Target, the bacterial protein NosL: MKKILLACVLLSSLLFSYSMDYDKESECLVRKIKVHKGPQWVSKIELLDGKKLFFSSPKSMFEFYHQPGRWFDIGVKSEDDFKEILVMDYNSLQPINAKGAFYVYGSSVTSPAGDDLVPFKSYEDAQAFAKKYNGKRVFAFSDVKESLIRLLNNKL

Starting design, an 84-residue minibinder: SPYRMIQRAYLPVFLDLRKDLKEFMRKGEYPLSEDSKRLAEKIIADLDRIARGEILSDREMYFLLKRLDEFAGVLQYVEAQAAQ

Here is the predicted structure of the unmutated complex.
């Protein structure tokens, strides 16, 4: 396993730097608020056709990700339409690949959307944050199901 | 395009990864979700193409590297769960 992990890290380090390229006018697709006001919370989905979708929080991004048909005019048919999904690493404030990130559920930290997931580049960082801020669970991207998002929306 | 040069420059790393990842999946030492298995299968499919001498397009190489980043997260997660 360690040889595979090292190869994955080495090869993936060759990706160009991710760009969280919103501006002052960019709005969360889901919540319709300006995203620049909470830079540590911003998420992005870029489509294969070049369309850039911004979200004011990870929870907001996952709402779209799980139910893209609710935004009919965007025209997403499946996750195969997504070129890139980004979140902000909470510690470094750098954009990271959402699909490789870890998400702390149930901590005392809230986003512009209320109860939310706190994203981290590494599992170790997510666990340290969960311990310090009373997080209940650390999830990988694939573990963040629609039911968890509904739970987060019902707590406030 | 820098992505075309990546395949050439790191060919031995891709070939070693292909061998090691196929063995890892065959042994099944760690429980993987169905999504993680599909991710590994997509990676292996592209590594097989590289091993046959195919040159991946810039878009194909970009997605391969992204999937490797994602799979690094999978490995960290299953290792942490096994340590419980």
């Amino acid at each position: 396993m360690k040889k595979i992990l090292l190869a994955c890290v080495l090869l993936s380090s060759l990706l160009f730097s991710y760009s969280m390229d919103y501006d002052k006018e960019s709005e969360c697709l889901v919540r319709k608020i300006k995203v620049h006001k909470g830079p540590q919370w911003v998420s992005k989905i870029e489509l294969l056709d070049g369309k850039k979708l911004f979200f004011s929080s990870p929870k907001s991004m996952f709402e779209f990700y799980h139910q893209p048909g609710r935004w009919f005019d965007i025209g997403v048919k499946s996750e195969d339409d997504f070129k890139e999904i980004l979140v902000m690493d909470y510690n470094s404030l750098q954009p990271i690949n959402a699909k490789g990130a870890f998400y702390v559920y149930g901590s005392s930290v809230t986003s512009p959307a209320g109860d939310d997931l706190v994203p981290f580049k590494s599992y170790e960082d997510a666990q340290a944050f969960a311990k310090k801020y009373n997080g209940k669970r650390v999830f990988a991207f694939s573990d963040v199901k629609e039911s968890l998002i509904r739970l987060l929306n019902n707590k406030l | 395009s820098p992505y075309r040069m990546i395949q050439r420059a790191y060919l031995p790393v891709f070939l070693d990864l292909r061998k090691d990842l196929k063995e890892f999946m065959r042994k099944g030492e760690y429980p993987l979700s169905e999504d993680s298995k599909r991710l590994a299968e997509k990676i292996i499919a592209d590594l097989d193409r590289i091993a046959r001498g195919e040159i991946l397009s810039d878009r194909e190489m970009y997605f391969l590297l992204k999937r490797l980043d994602e799979f690094a997260g999978v490995l960290q997660y299953v290792e942490a769960q096994a340590a419980q």

The site centred on the target's hydrophobic N-terminal helix, where I4, A7, C8, L11 and L14 met the binder's first and third helices. The third helix also reached a more polar patch of the target around K83, E84, N97 and K99, and ended near target F102 and Y123. All structures and effects on binding described here were computed, and none has been tested by experiment.

The first variant paired K66Q and D69S in the third helix. K66 lay against target L15, while D69 touched target S12 and hydrogen-bonded to N97. Placed in the starting design, the pair left predicted binding about where it was and was not kept. S69 only grazed the target, but Q66 took up a hydrogen bond to N97, which may have compensated.

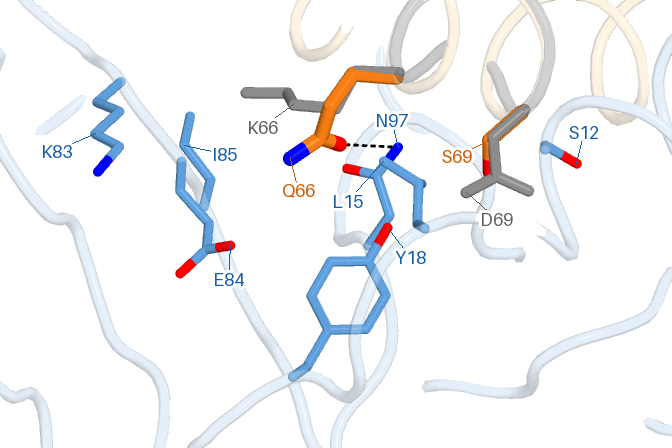
K66Q and D69S near target S12, L15 and N97, with old side chains gray, new ones orange and target residues blue. Throughout, dashed lines are the polar contacts of just the one model drawn; the description keeps to bonds found in a majority of the models.

Y10G and L68F changed a first-helix tyrosine resting on target L11 and L14 and a third-helix leucine resting on target C8 and L11. Introducing them brought a decline in predicted binding. No reliable pose emerged, so contacts could not explain it. Glycine may have weakened the helix and its packing, or phenylalanine may have crowded the interface.

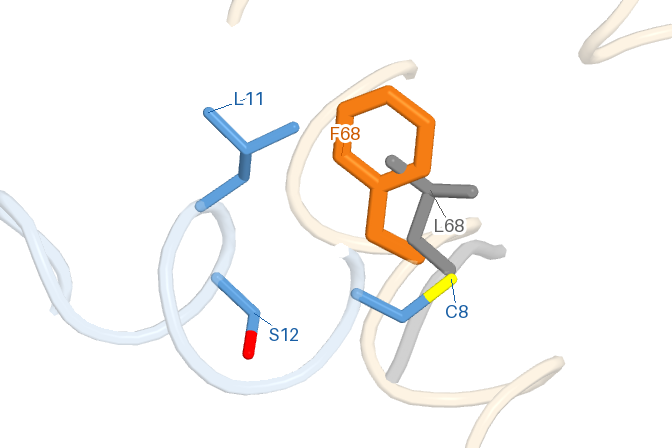
L68F beside target C8, L11 and S12.

L65E and K66E put acids at neighbouring third-helix positions, where L65 had covered target L11 and L15 and K66 had touched L15. Predicted affinity after these edits was reduced. The binder could not be placed with confidence, though a carboxylate would plausibly be a poor partner for those leucines.

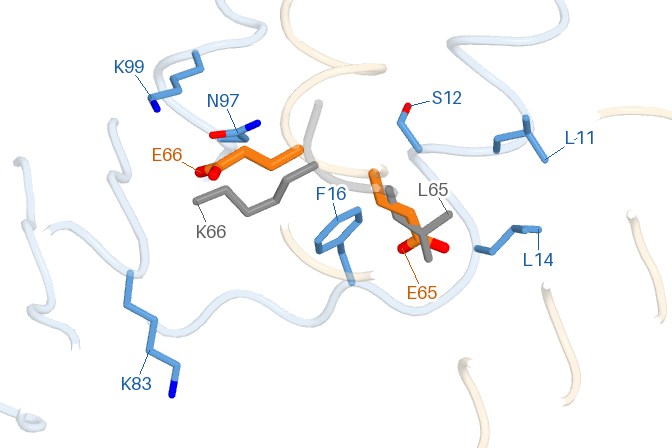
L65E and K66E near target L11, L14, K83 and N97.

F24Y added a hydroxyl to a first-helix ring that sat against target M1 and I4. Engineered into the running best, it roughly preserved modelled binding and was not kept. Tyrosine met the same residues, suggesting that the hydroxyl added little.

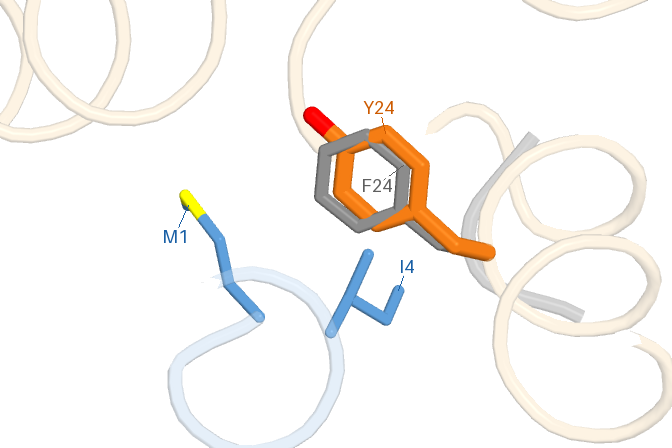
F24Y beside target M1 and I4.

Y3F removed the hydroxyl from a ring lying on target F16, at the start of the first helix. The variant was predicted to bind about as strongly as the running best and was set aside. F3 still lay on F16, so the ring alone probably sufficed.

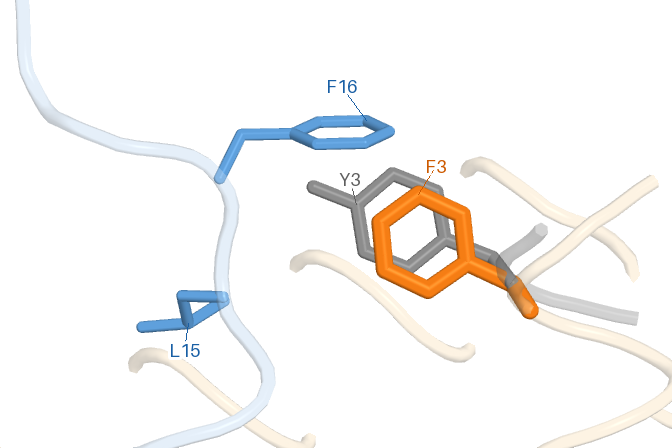
Y3F beside target L15 and F16.

K66H and G73E replaced the lysine on target L15 and a third-helix glycine that skimmed target G100 and F102. Together they left predicted binding essentially unmoved, and neither was retained. The pose shifted, however. H66 added target P39 and a hydrogen bond to the H36 backbone, and E73 formed a salt bridge with target K24. These gains may have offset lost contacts with target K83, E84 and N97.

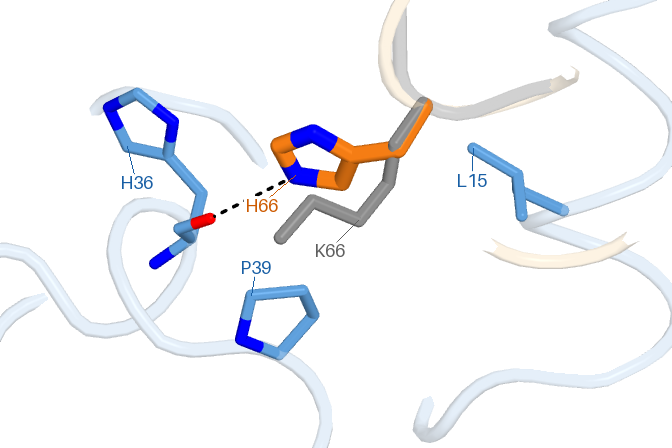
K66H with target L15, H36 and P39, the old binder overlaid on the new pose.

R59E reversed the charge of a third-helix residue that only brushed target L48. The result was a large improvement in predicted binding, and this variant became the running best. E59 made no lasting target contact, while the hydrogen bond to target N97 passed from binder D69 to E70. Direct contacts did not explain the gain, although a better charge match to the target's lysines was one possibility.

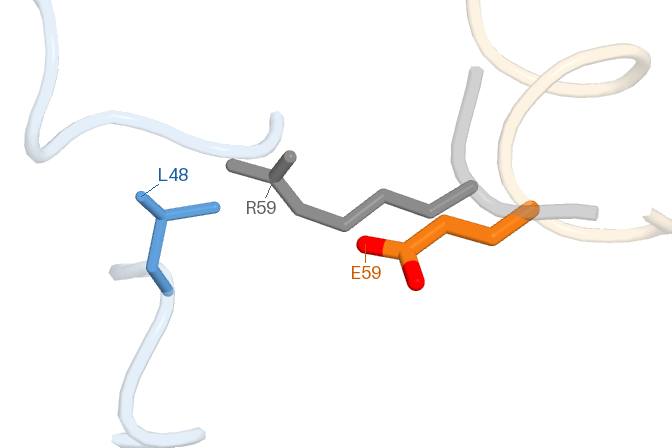
R59E beside target L48.

L65M and D69S altered the leucine on target L11 and L15 and the aspartate that now touched target S12 and hydrogen-bonded to Y18. Computed affinity afterwards was sharply reduced. M65 traded L11 for target L14, S69 made only glancing contacts, and binder E70 lost its hold on target N97. Either edit could have contributed.

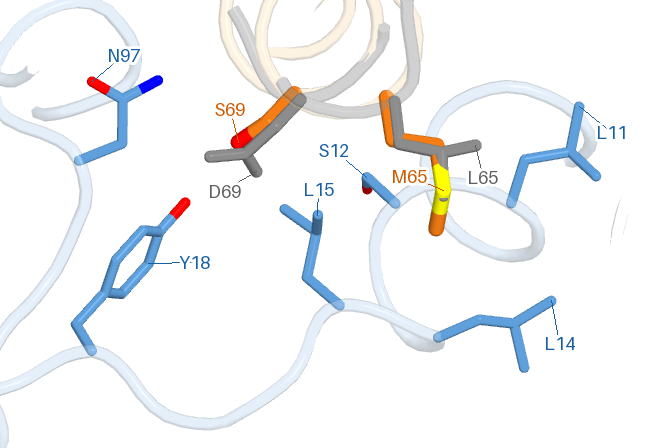
L65M and D69S among target L11, S12, L14, L15, Y18 and N97.

D20V and E70F replaced two acids with hydrophobic residues. D20, in the first helix, touched target I4, while E70 lay against target N97 and K99 and hydrogen-bonded to N97. Built into the running best, the pair greatly loosened predicted binding. V20 stayed on I4, whereas F70 settled against target K99 and G100. Its ring could not replace the hydrogen bond, a plausible cause, although the edits were not separated.

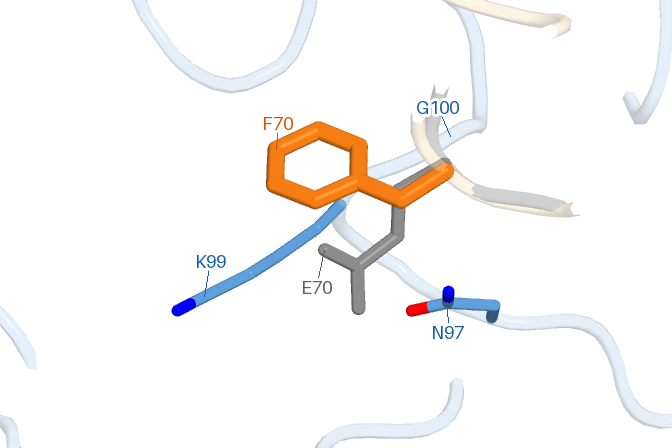
E70F beside target N97, K99 and G100.

D69S was then made alone, shortening the side chain that reached target S12 and Y18. This variant was predicted to bind far less strongly than the running best. Serine scarcely reached either residue, and binder E70 again let go of target N97. In this background the aspartate apparently supported a polar network, and its removal could have accounted for the earlier decline alongside L65M.

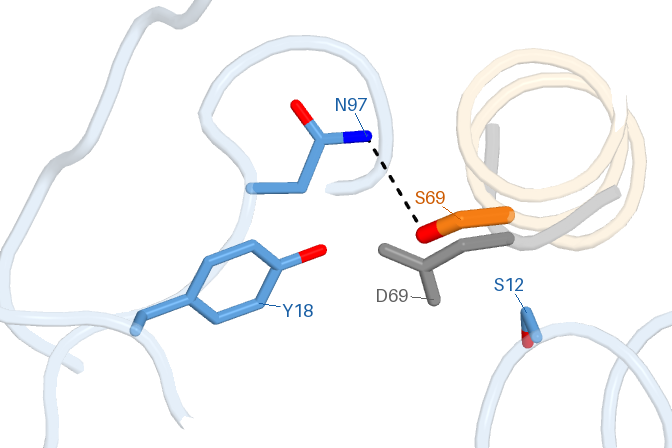
D69S beside target S12, Y18 and N97.

Y10F and K66L changed the tyrosine on target L11 and L14 and a lysine by now only loosely touching target L15, Y18, K83 and N97. Placed in the running best, they shifted predicted binding very favorably, and both were carried forward with R59E. F10 kept the tyrosine's partners. L66 nestled against Y18 and hydrogen-bonded through its backbone to N97, which binder E70 released. Closer packing by leucine was a reasonable explanation, but neither edit was tried alone.

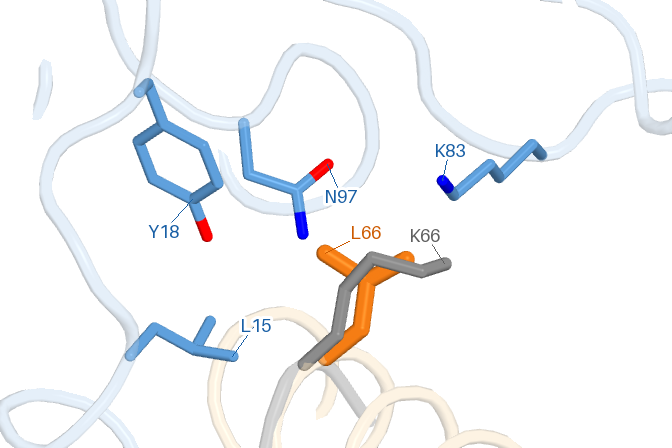
K66L among target L15, Y18, K83 and N97.

F63I exchanged a third-helix ring lying against target K83 for a smaller, branched side chain. Introducing it gave a steep decline in predicted binding. I63 found no stable partner, and binder D69 lost its hydrogen bond to target Y18. The ring had probably supplied the reach and flat surface needed to cover the lysine's aliphatic stem.

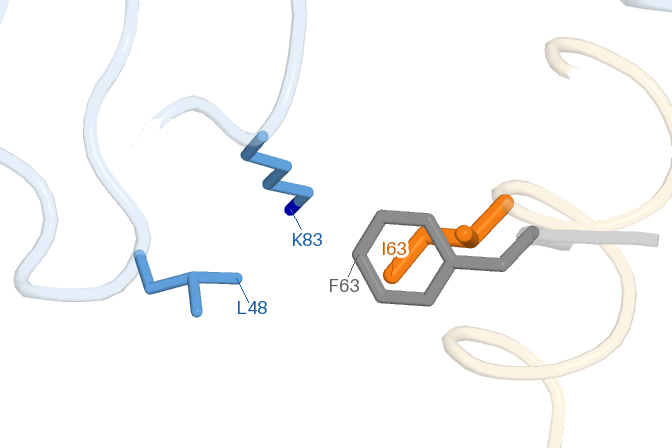
F63I beside target L48 and K83.

The next variant combined P2I with F63I, replacing both the first-helix proline on target F16 and the ring on target K83. Expected affinity was reduced relative to the running best. Neither isoleucine engaged the target firmly, with I63 just brushing target L48. The milder loss than with F63I alone hinted that P2I helped, for reasons the contacts did not reveal.

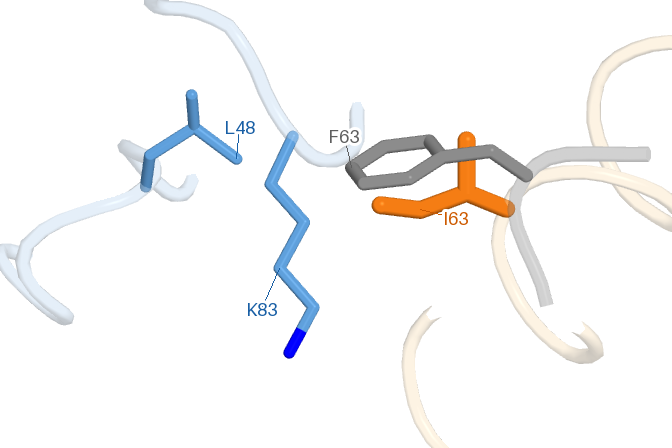
F63I, in the variant also carrying P2I, beside target L48 and K83.

P2I was also paired with D69S. The proline touched target F16, and the aspartate at this stage touched target S12 and hydrogen-bonded to Y18 and N97. Engineered into the running best, the pair tightened predicted binding, and both edits were kept. I2 had no persistent contact, but S69 hydrogen-bonded to N97 and binder L66 now packed against it too. Serine may have been acceptable here because N97 stayed engaged, though the gain could not be assigned to either edit.

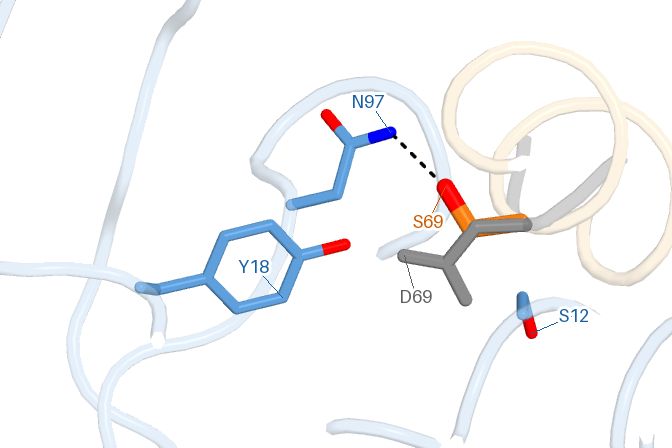
D69S, in the variant also carrying P2I, beside target S12, Y18 and N97.

G73L and Q76V lay farther along the third helix. G73 skimmed target G100 and F102, while Q76 rested on target L5 and F102 and hydrogen-bonded to the Y123 backbone. In the prediction, this variant bound far less strongly than the running best. L73 found no steady partner, V76 kept only L5, and binder Y62 and F63 came away from target K83. Added bulk at 73, lost reach and polarity at 76, or both may have unseated the helix.

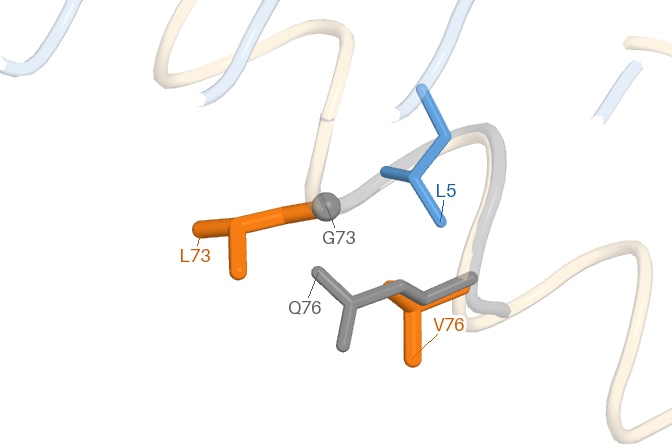
G73L and Q76V with target L5, the old binder overlaid on the new pose.

F63G removed the side chain that lay against target K83. Placed in the running best, it shifted modelled binding unfavorably. G63 held no contact, and a new one between binder L66 and target E84 apparently did not make up for it. As with isoleucine, losing the ring on K83 was the likely cost.

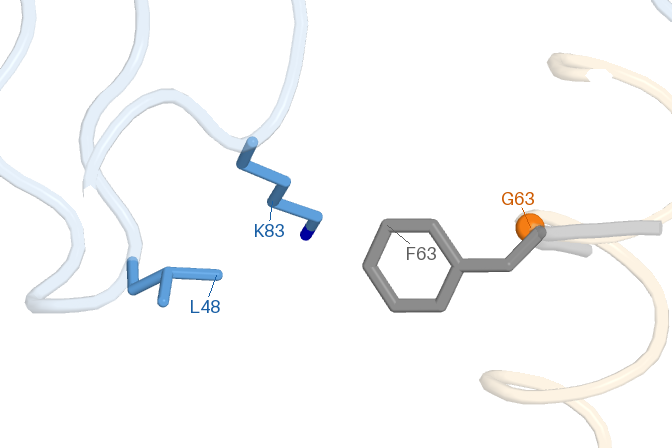
F63G beside target L48 and K83.

The best design overall carried P2I, Y10F, R59E, K66L and D69S. It was predicted to bind far better than the starting design, with a confidently modelled interface.

Final design: SIYRMIQRAFLPVFLDLRKDLKEFMRKGEYPLSEDSKRLAEKIIADLDRIARGEILSDEEMYFLLLRLSEFAGVLQYVEAQAAQ

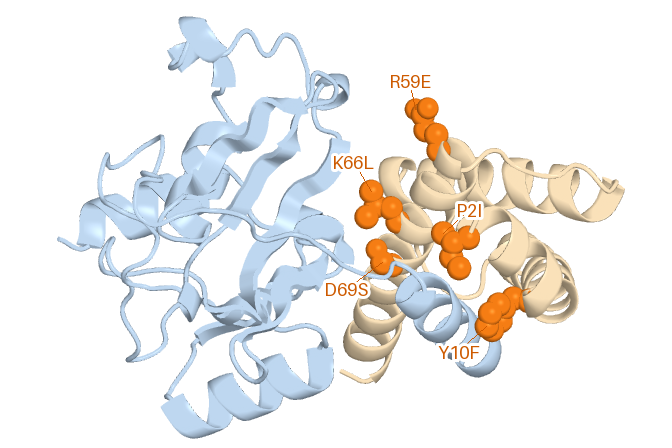
The whole final complex, with the target pale blue, the binder pale orange and side chains that differ from the start as orange spheres.

The predictions favored a hydrophobic face around the target's N-terminal helix, built from binder I6, F10, V13, F14, L17, F24, L65, L68 and L75. Phenylalanine and tyrosine served about equally at binder positions 3 and 24. Along the third helix, the favored design had Y62 hydrogen-bonded to target E84, the F63 ring on target K83, and leucine at 66 against target L15, Y18 and N97. Binder Q76 and Y77 combined packing on target F102 with hydrogen bonds to the Y123 backbone and D143, respectively. Glutamate was strongly preferred to arginine at binder position 59 despite making no steady contact.

A hydrogen bond to target N97, whether from binder position 66, 69 or 70, was present in every improved design, and serine at 69 was tolerated only when such a bond remained. The predictions argued most directly against removing the binder's ring at 63. On the weaker evidence of paired edits, they also disfavored glycine at 10 with phenylalanine at 68, acids at 65 and 66, hydrophobic residues at 20 and 70, and leucine at 73 with valine at 76.